# Reading a nanobody interface, edit by edit

The starting design is a 113-residue nanobody modelled against the β-strands of UPF0250 protein H0V34_15105, from a Gammaproteobacteria bacterium. All structures and binding outcomes here are computer predictions, not measurements.

Target: MTDDVQTESALKFPCDFPIKIVGHAKGHLREKVVEIIGHHVEELPDTAVTSRFSRHGKYESITAVVPASSRRQLDDIYREISACQSVIMAI

Starting nanobody: QVQLQESGGGLVQPGGSLRLSCAASGTSFDGYVMGWYRQAPGKERELVASILGDGDTFYAESVEGRFTISRDNVKNTLYLQMNSLKPEDTAMYYCRDLETGSWGQGTQVTVSS

A model of the two together, with the target as the first chain:
């Protein structure tokens, strides 16, 4: 019963994974996030991406529900999003 | 130049609580985006909580409902209240100024019976 002791992450793939991204308002954040995710997935429907502004309008937060195939794909998405100058953080 | 110093880490039993503090000096972080990261042995640092300059907060799914980030702009201090702690929360915890990228030195949290 120990021959399947591959350590699983908390995630099981494929899955729909929500990534939360914050940037400054007017940074064209939604467009950049959609472009970056498109480097890693074939199709991201418009309904998978939602945007809101912070309570005083200074920041934009994006939730992108990504159809992820692997941990490596997710890690690559986070890495590219975090490298984007318009992005303050991704969580 | 902001300098960040964490404190409040320690050894705690599962189900316990800790409150981490991050004292900022050199400049005020009022209006800055701040965050708490953690790093378990052999793993990359991960963002677990952040607070925006206008007060909105964000949490990693693994800690949501258990951890609370807050700040006191008068004391120039960032907090992380950690409740219902689990062994998998064991890590070195760092505060970070997400505007400048500055890191603190870290404080160890160990959750073990």
């Amino acid at each position: 019963m120990t021959d399947d002791v591959q350590t699983e992450s908390a995630l099981k793939f494929p899955c729909d994974f929500p990534i939360k991204i914050v940037g400054h308002a007017k940074g064209h954040l939604r467009e950049k996030v959609v472009e970056i995710i498109g480097h890693h997935v074939e199709e991201l429907p418009d309904t998978a991406v939602t945007s809101r502004f912070s309570r005083h309008g200074k920041y934009e937060s994006i939730t992108a529900v990504v159809p992820a195939s692997s941990r490596r794909q997710l890690d690559d998405i986070y890495r590219e999003i975090s490298a984007c100058q318009s992005v303050i953080m991704a969580i | 130049q902001v300098q960040l110093q964490e404190s409040g880490g320690g050894l705690v039993q599962p189900g316990g609580s800790l409150r981490l503090s991050c004292a900022a000096s050199g400049t005020s972080f009022d209006g800055y985006v701040m965050g708490w990261y953690r790093q378990a042995p052999g793993k990359e640092r991960e963002l677990v909580a952040s607070i925006l300059g206008d007060g909105d907060t964000f949490y990693a799914e693994s800690v949501e409902g258990r951890f609370t980030i807050s700040r006191d702009n008068v004391k120039n201090t960032l907090y992380l209240q950690m409740n219902s702690l689990k062994p998998e929360d064991t890590a070195m915890y760092y505060c970070r100024d997400l505007e400048t990228g500055s890191w603190g030195q870290g404080t160890q949290v160990t959750v073990s019976s």

Numbering runs sequentially along each chain, without an antibody scheme. The binder's V33, L47, S50, L52, F58, A60 and L98 cover a largely hydrophobic patch that includes the target's V22, Y59, I88, M89 and I91. Around it, binder D56 and E64 form salt bridges with target R52 and K20, respectively. This design is the first lead, and every edit is to the binder.

## 1. Positions 33, 54 and 99

After V33->I, D54->V and E99->Y, is the target bound more or less avidly? Far less avidly, the prediction suggests, and no reliable pose emerges. In CDR2, D54 hydrogen-bonds to target S54, which a valine side chain cannot do, but any of the edits could be responsible.

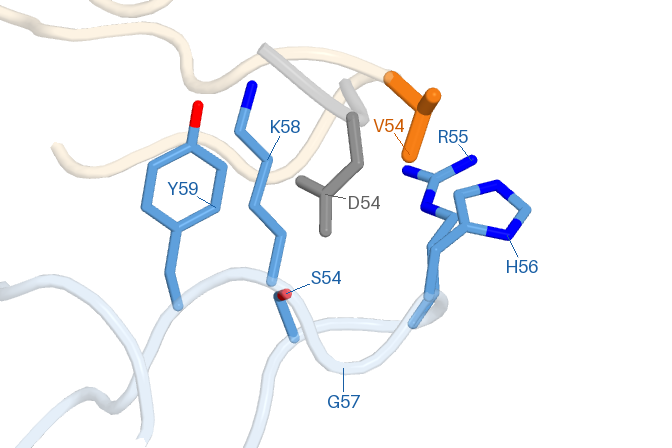
D54->V overlaid on the earlier pose near target S54, R55 and Y59, with the old side chain gray, the new one orange and target residues blue. Throughout, dashed lines are the polar contacts of just the one model drawn; the text counts only contacts that most of the models share.

## 2. Positions 53 and 56

How does a variant with G53->P and D56->E fare against the current lead? It is predicted to fare better, and both edits carry forward. Proline rests against target Y59, which glycine only grazed, and may stiffen CDR2. The pose shifts: position 56 loses its salt bridge to target R52, and D54 its hydrogen bond to target S54, while binder E99 gains one to target Y59. Neither edit can claim the gain alone.

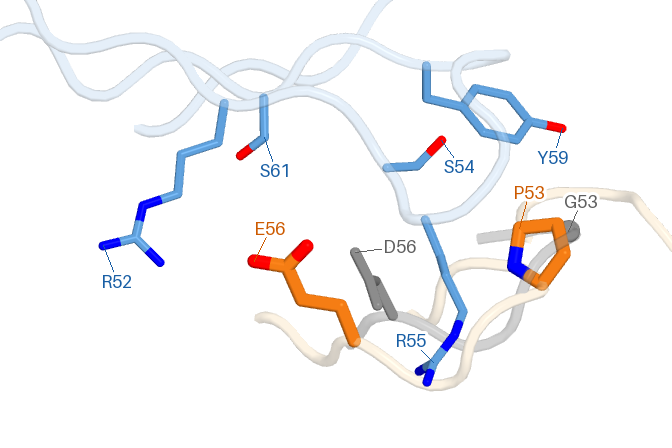
G53->P and D56->E beside target R52, S54, Y59 and S61.

## 3. Position 50

How does S50->Y change binding? It sharply erodes predicted binding. The CDR2 serine just brushes target M89, whereas tyrosine reaches target V22 and I91 and hydrogen-bonds to S61. These contacts belong to a different pose, suggesting that the ring does not fit the original one.

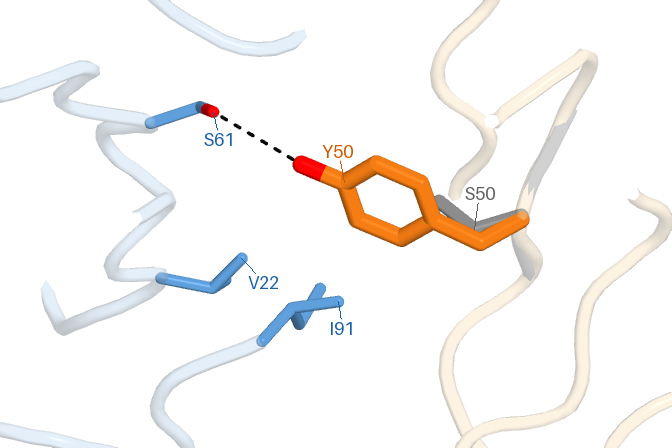
S50->Y near target V22, S61 and I91, with the old binder overlaid on the new pose.

## 4. Position 98

With L98->A, is binding tightened or loosened? Greatly loosened in the model, which finds no convincing pose. This CDR3 leucine lies against target I88 and M89, and alanine is probably too short to cover them.

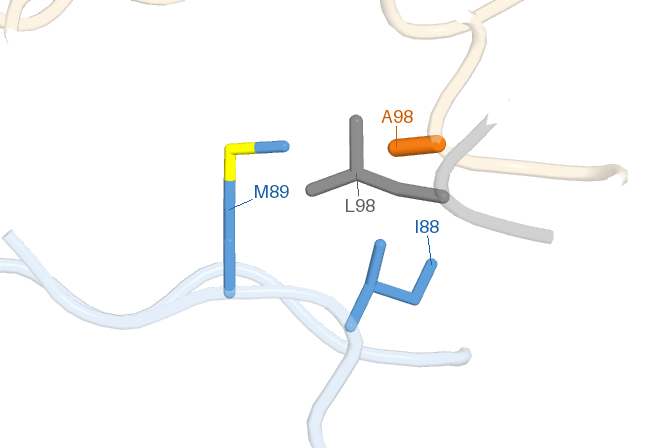
L98->A beside target I88 and M89.

## 5. Positions 52, 58 and 99

What verdict do L52->Y, F58->P and E99->M earn? Very unfavourable; predicted binding plunges and the pose is uncertain. In the current lead, L52 and F58 both cover target V22. Tyrosine may crowd that spot while proline removes a broad ring, though their effects cannot be separated from methionine's.

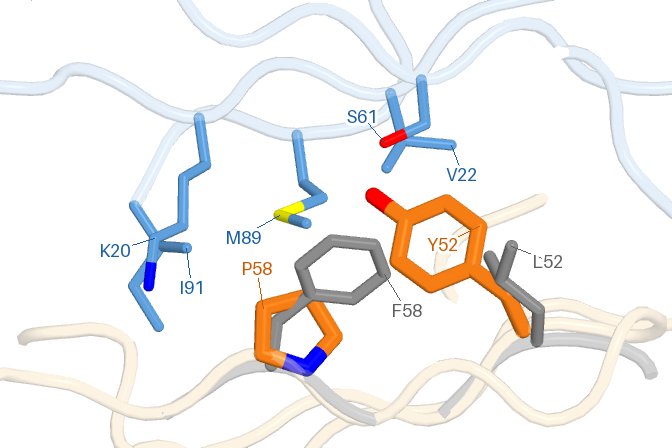
L52->Y and F58->P overlaid on the earlier pose near target K20, V22 and M89.

## 6. Positions 33, 56 and 98

After V33->K, E56->S and L98->M, does the binder hold more or less avidly? Much less avidly, by prediction, with no dependable pose. V33 in CDR1 nestles against target Y59 and I88, where burying a lysine's charge could be costly. The other edits may contribute.

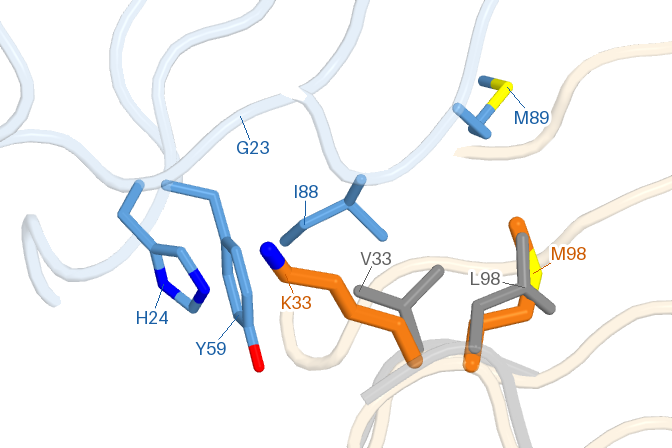
V33->K and L98->M overlaid on the earlier pose near target Y59, I88 and M89.

## 7. Positions 98 and 99

How does the variant with L98->F and E99->I compare with the current lead? It fares worse in the model. Phenylalanine keeps leucine's contacts with target I88 and M89, while isoleucine loses the hydrogen bond to target Y59 and hardly reaches it. Either that loss or the ring's fit could matter.

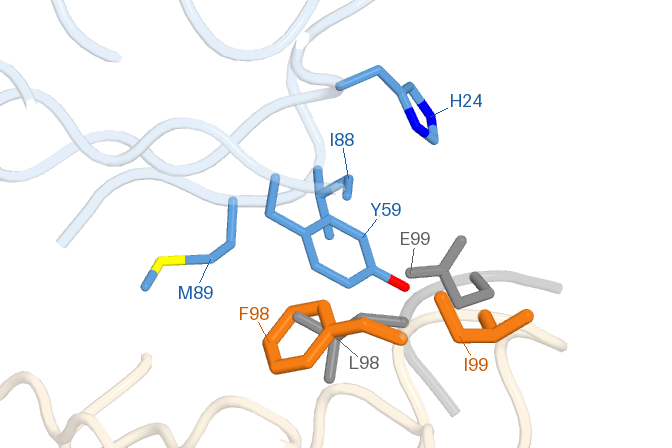
L98->F and E99->I beside target Y59, I88 and M89.

## 8. Positions 33, 52 and 58

What do V33->F, L52->F and F58->Y do to binding? They severely erode predicted binding, leaving no trustworthy pose. V33 and L52 lie against target I88 and V22, respectively, and replacing both with rings may overfill the interface.

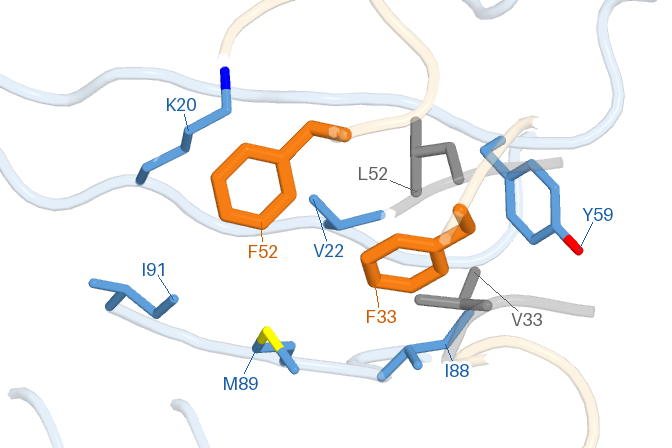
V33->F and L52->F near target V22, Y59 and I88.

## 9. Position 58

Does F58->V tighten or loosen binding? It loosens it greatly, by the look of the model. Valine still meets target K20 and M89 and adds I91, but loses V22. The broad ring seems to cover this patch in a way a short branch cannot.

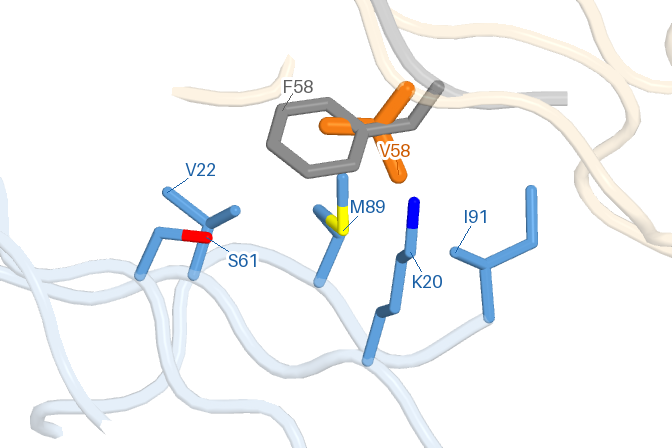
F58->V beside target K20, V22, M89 and I91.

## 10. Position 53

What is the verdict on P53->R? Unfavourable; predicted binding goes down. Arginine finds no lasting contact to replace proline's with target Y59. As the pose shifts, binder Y32 meets that tyrosine, but V33 leaves it and L98 leaves target I88. Proline may therefore help seat its neighbours.

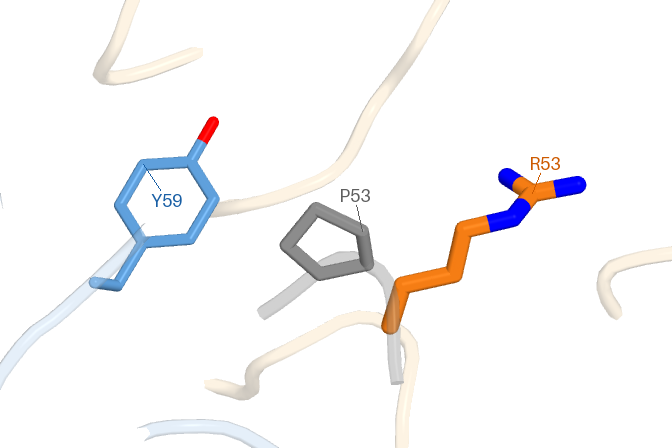
P53->R near target Y59.

## 11. Positions 50, 53 and 54

After S50->I, P53->I and D54->W, is binding more or less avid? Far less avid, the model indicates, and it cannot place the binder confidently. CDR2 gains bulk, gives up its proline and loses the aspartate that hydrogen-bonds to target R55's backbone. Any of these could disrupt the fit.

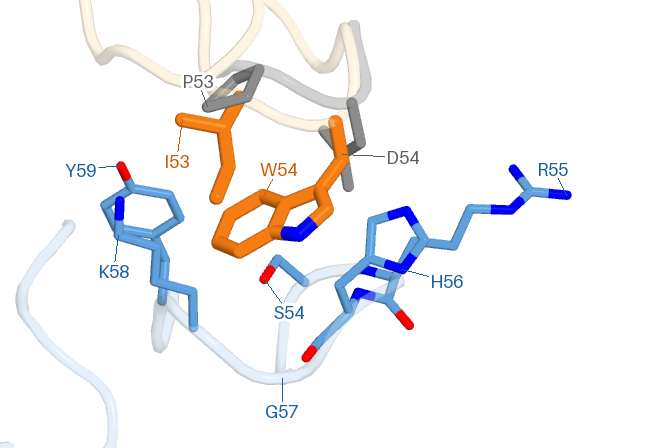
P53->I and D54->W overlaid on the earlier pose near target S54, R55 and Y59.

## 12. Position 99

How does E99->L fare against the current lead? About equally in the prediction, so the lead stays. Leucine trades the hydrogen bond to target Y59 for packing against target I88, and a shifted pose brings binder E61 onto target P18. That hydrogen bond appears replaceable.

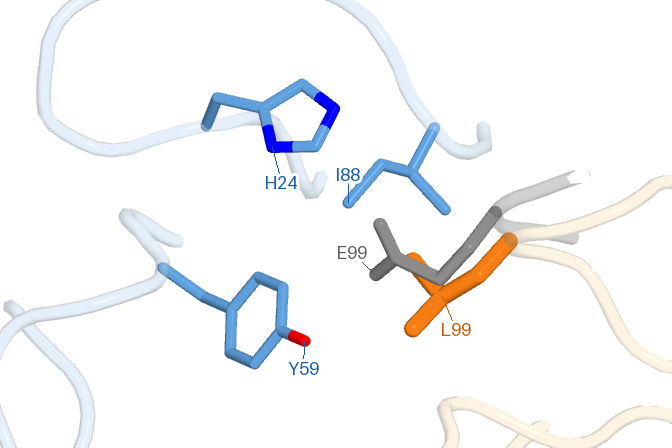
E99->L beside target H24, Y59 and I88.

## 13. Positions 31, 50 and 56

How do G31->A, S50->D and E56->A change binding? Predicted binding falls steeply, and no clear pose remains. Aspartate brings a charge near the target's hydrophobic M89, and alanine might disturb G31's backbone hydrogen bond to target Y59. Neither explanation is tested alone.

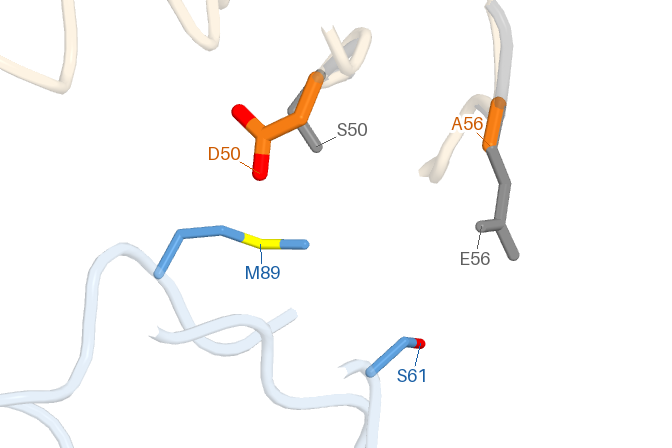
S50->D and E56->A overlaid on the earlier pose near target S61 and M89.

## 14. Position 58

With F58->Y alone, is binding tightened or loosened? Seemingly neither, in the model, and the edit is not kept. The ring still covers target K20, V22 and M89, and tyrosine adds a hydrogen bond to target S61, while binder L98 slips off target I88. This tolerance points to V33->F, L52->F or the combination as the trouble in variant 8.

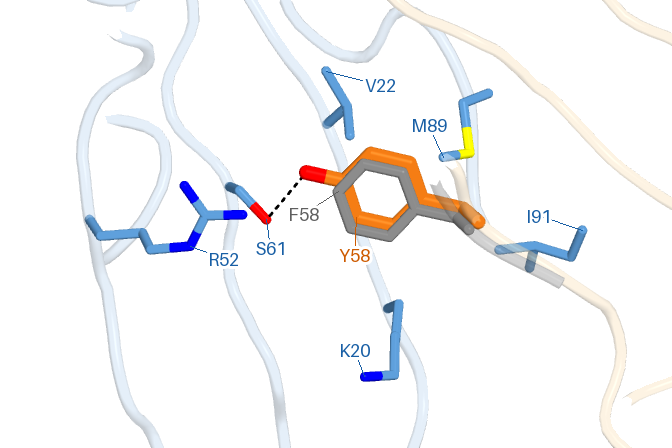
F58->Y beside target K20, V22, S61 and M89.

## 15. Positions 33, 53 and 98

What verdict suits V33->I, P53->G and L98->E? Strongly unfavourable; predicted binding drops and the pose is unresolved. Glutamate puts a charge where leucine covered target I88 and M89, a likely mismatch, although losing proline's contact with target Y59 may also hurt.

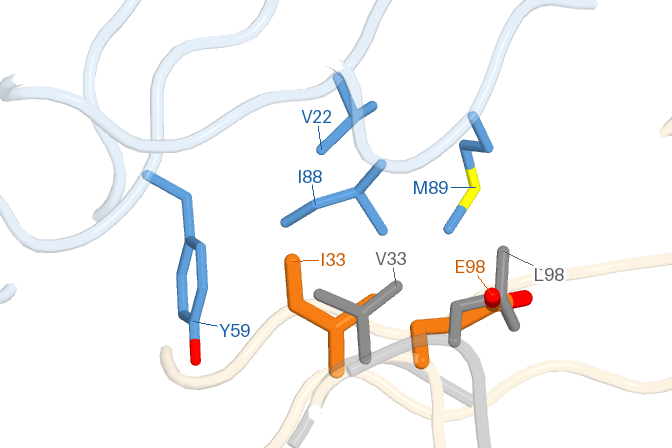
V33->I and L98->E near target Y59, I88 and M89.

## 16. Positions 33, 50 and 99

After V33->I, S50->V and E99->K, is the target held more or less avidly? Less avidly, the model suggests. Isoleucine preserves the contacts with target Y59 and I88, and valine settles on target M89, but lysine loses hold of target Y59. The pose shifts, and binder E61 gains a salt bridge to target K20. Added contacts evidently do not guarantee a gain.

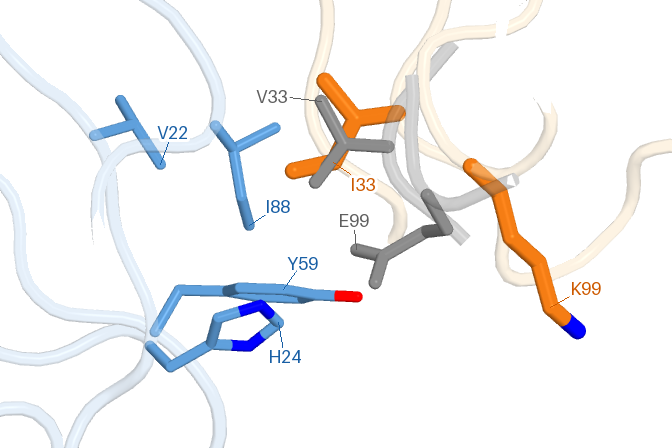
V33->I and E99->K near target H24, Y59 and I88.

## 17. Positions 50, 57 and 59

How does the variant with S50->G, T57->A and Y59->H fare? Better, by prediction, and it becomes the current lead. Binder H59 makes a backbone hydrogen bond to target K20, glycine lightly touches target M89 and I91, and position 57 still has no stable contact. In the shifted pose, binder E61 meets target P18 while L98 leaves target I88. Removing the serine side chain may allow this reseating, but no edit is isolated.

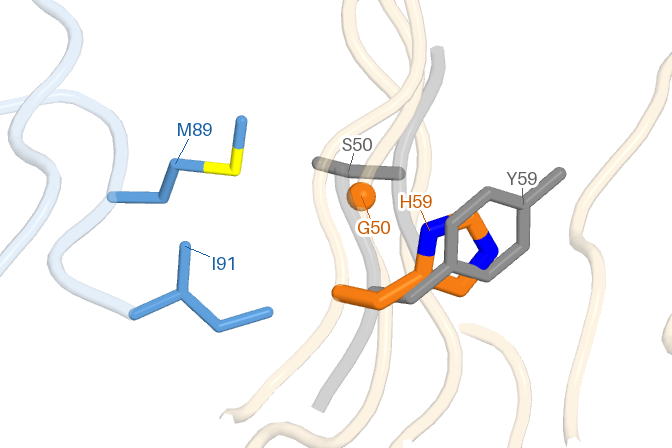
S50->G and binder Y59->H near target M89 and I91.

## 18. Position 100

How does T100->R change binding? It boosts predicted binding and is kept. Neither side chain makes steady contact with the target, yet neighbouring L98 regains target I88, and E99 packs against target Y59 and I88. The effect may be indirect, through the shape of CDR3.

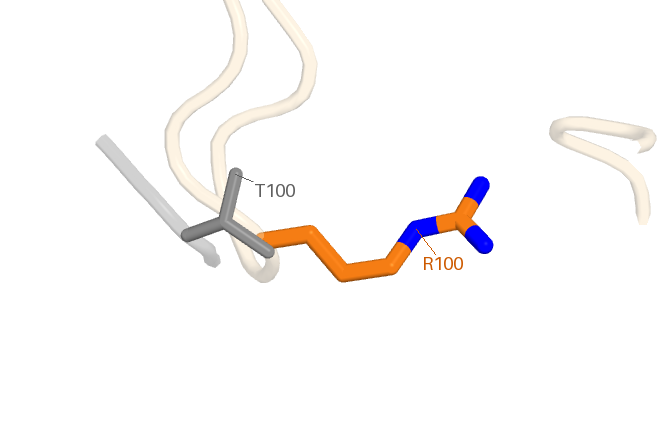
T100->R, with no target residue close enough to be drawn.

## What this target wants

The best design is variant 18, which carries S50->G, G53->P, D56->E, T57->A, Y59->H and T100->R. It is predicted to bind far better than the start, with a confidently modelled interface.

Final nanobody: QVQLQESGGGLVQPGGSLRLSCAASGTSFDGYVMGWYRQAPGKERELVAGILPDGEAFHAESVEGRFTISRDNVKNTLYLQMNSLKPEDTAMYYCRDLERGSWGQGTQVTVSS

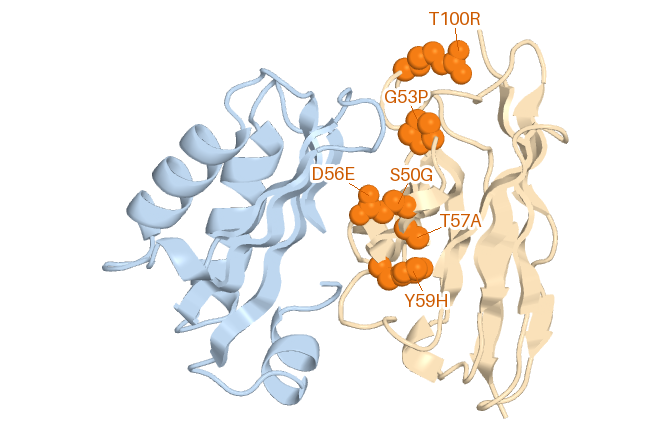
The final complex, with the target pale blue, the binder pale orange and side chains that differ from the start as orange spheres.

The predictions favour well-fitted hydrophobic cover of target V22, Y59, I88, M89 and I91. Single edits support an aromatic ring at binder position 58, leucine at 98 and proline at 53. Binder V33, L47, L52 and A60 complete the cover, on less direct evidence. Position 50 does best small, while 99 accepts glutamate or leucine, and arginine at 100 appears to help indirectly.

At the rim, the final model pairs binder E56 with target R52 and binder E64 with target K20. Binder G31 and H59 add backbone hydrogen bonds to target Y59 and K20.

The predictions argue against shrinking binder positions 58 or 98, or placing a large ring at 50. More tentatively, since these edits came in groups, they disfavour charges at 33, 50 or 98 and rings at 33 or 52.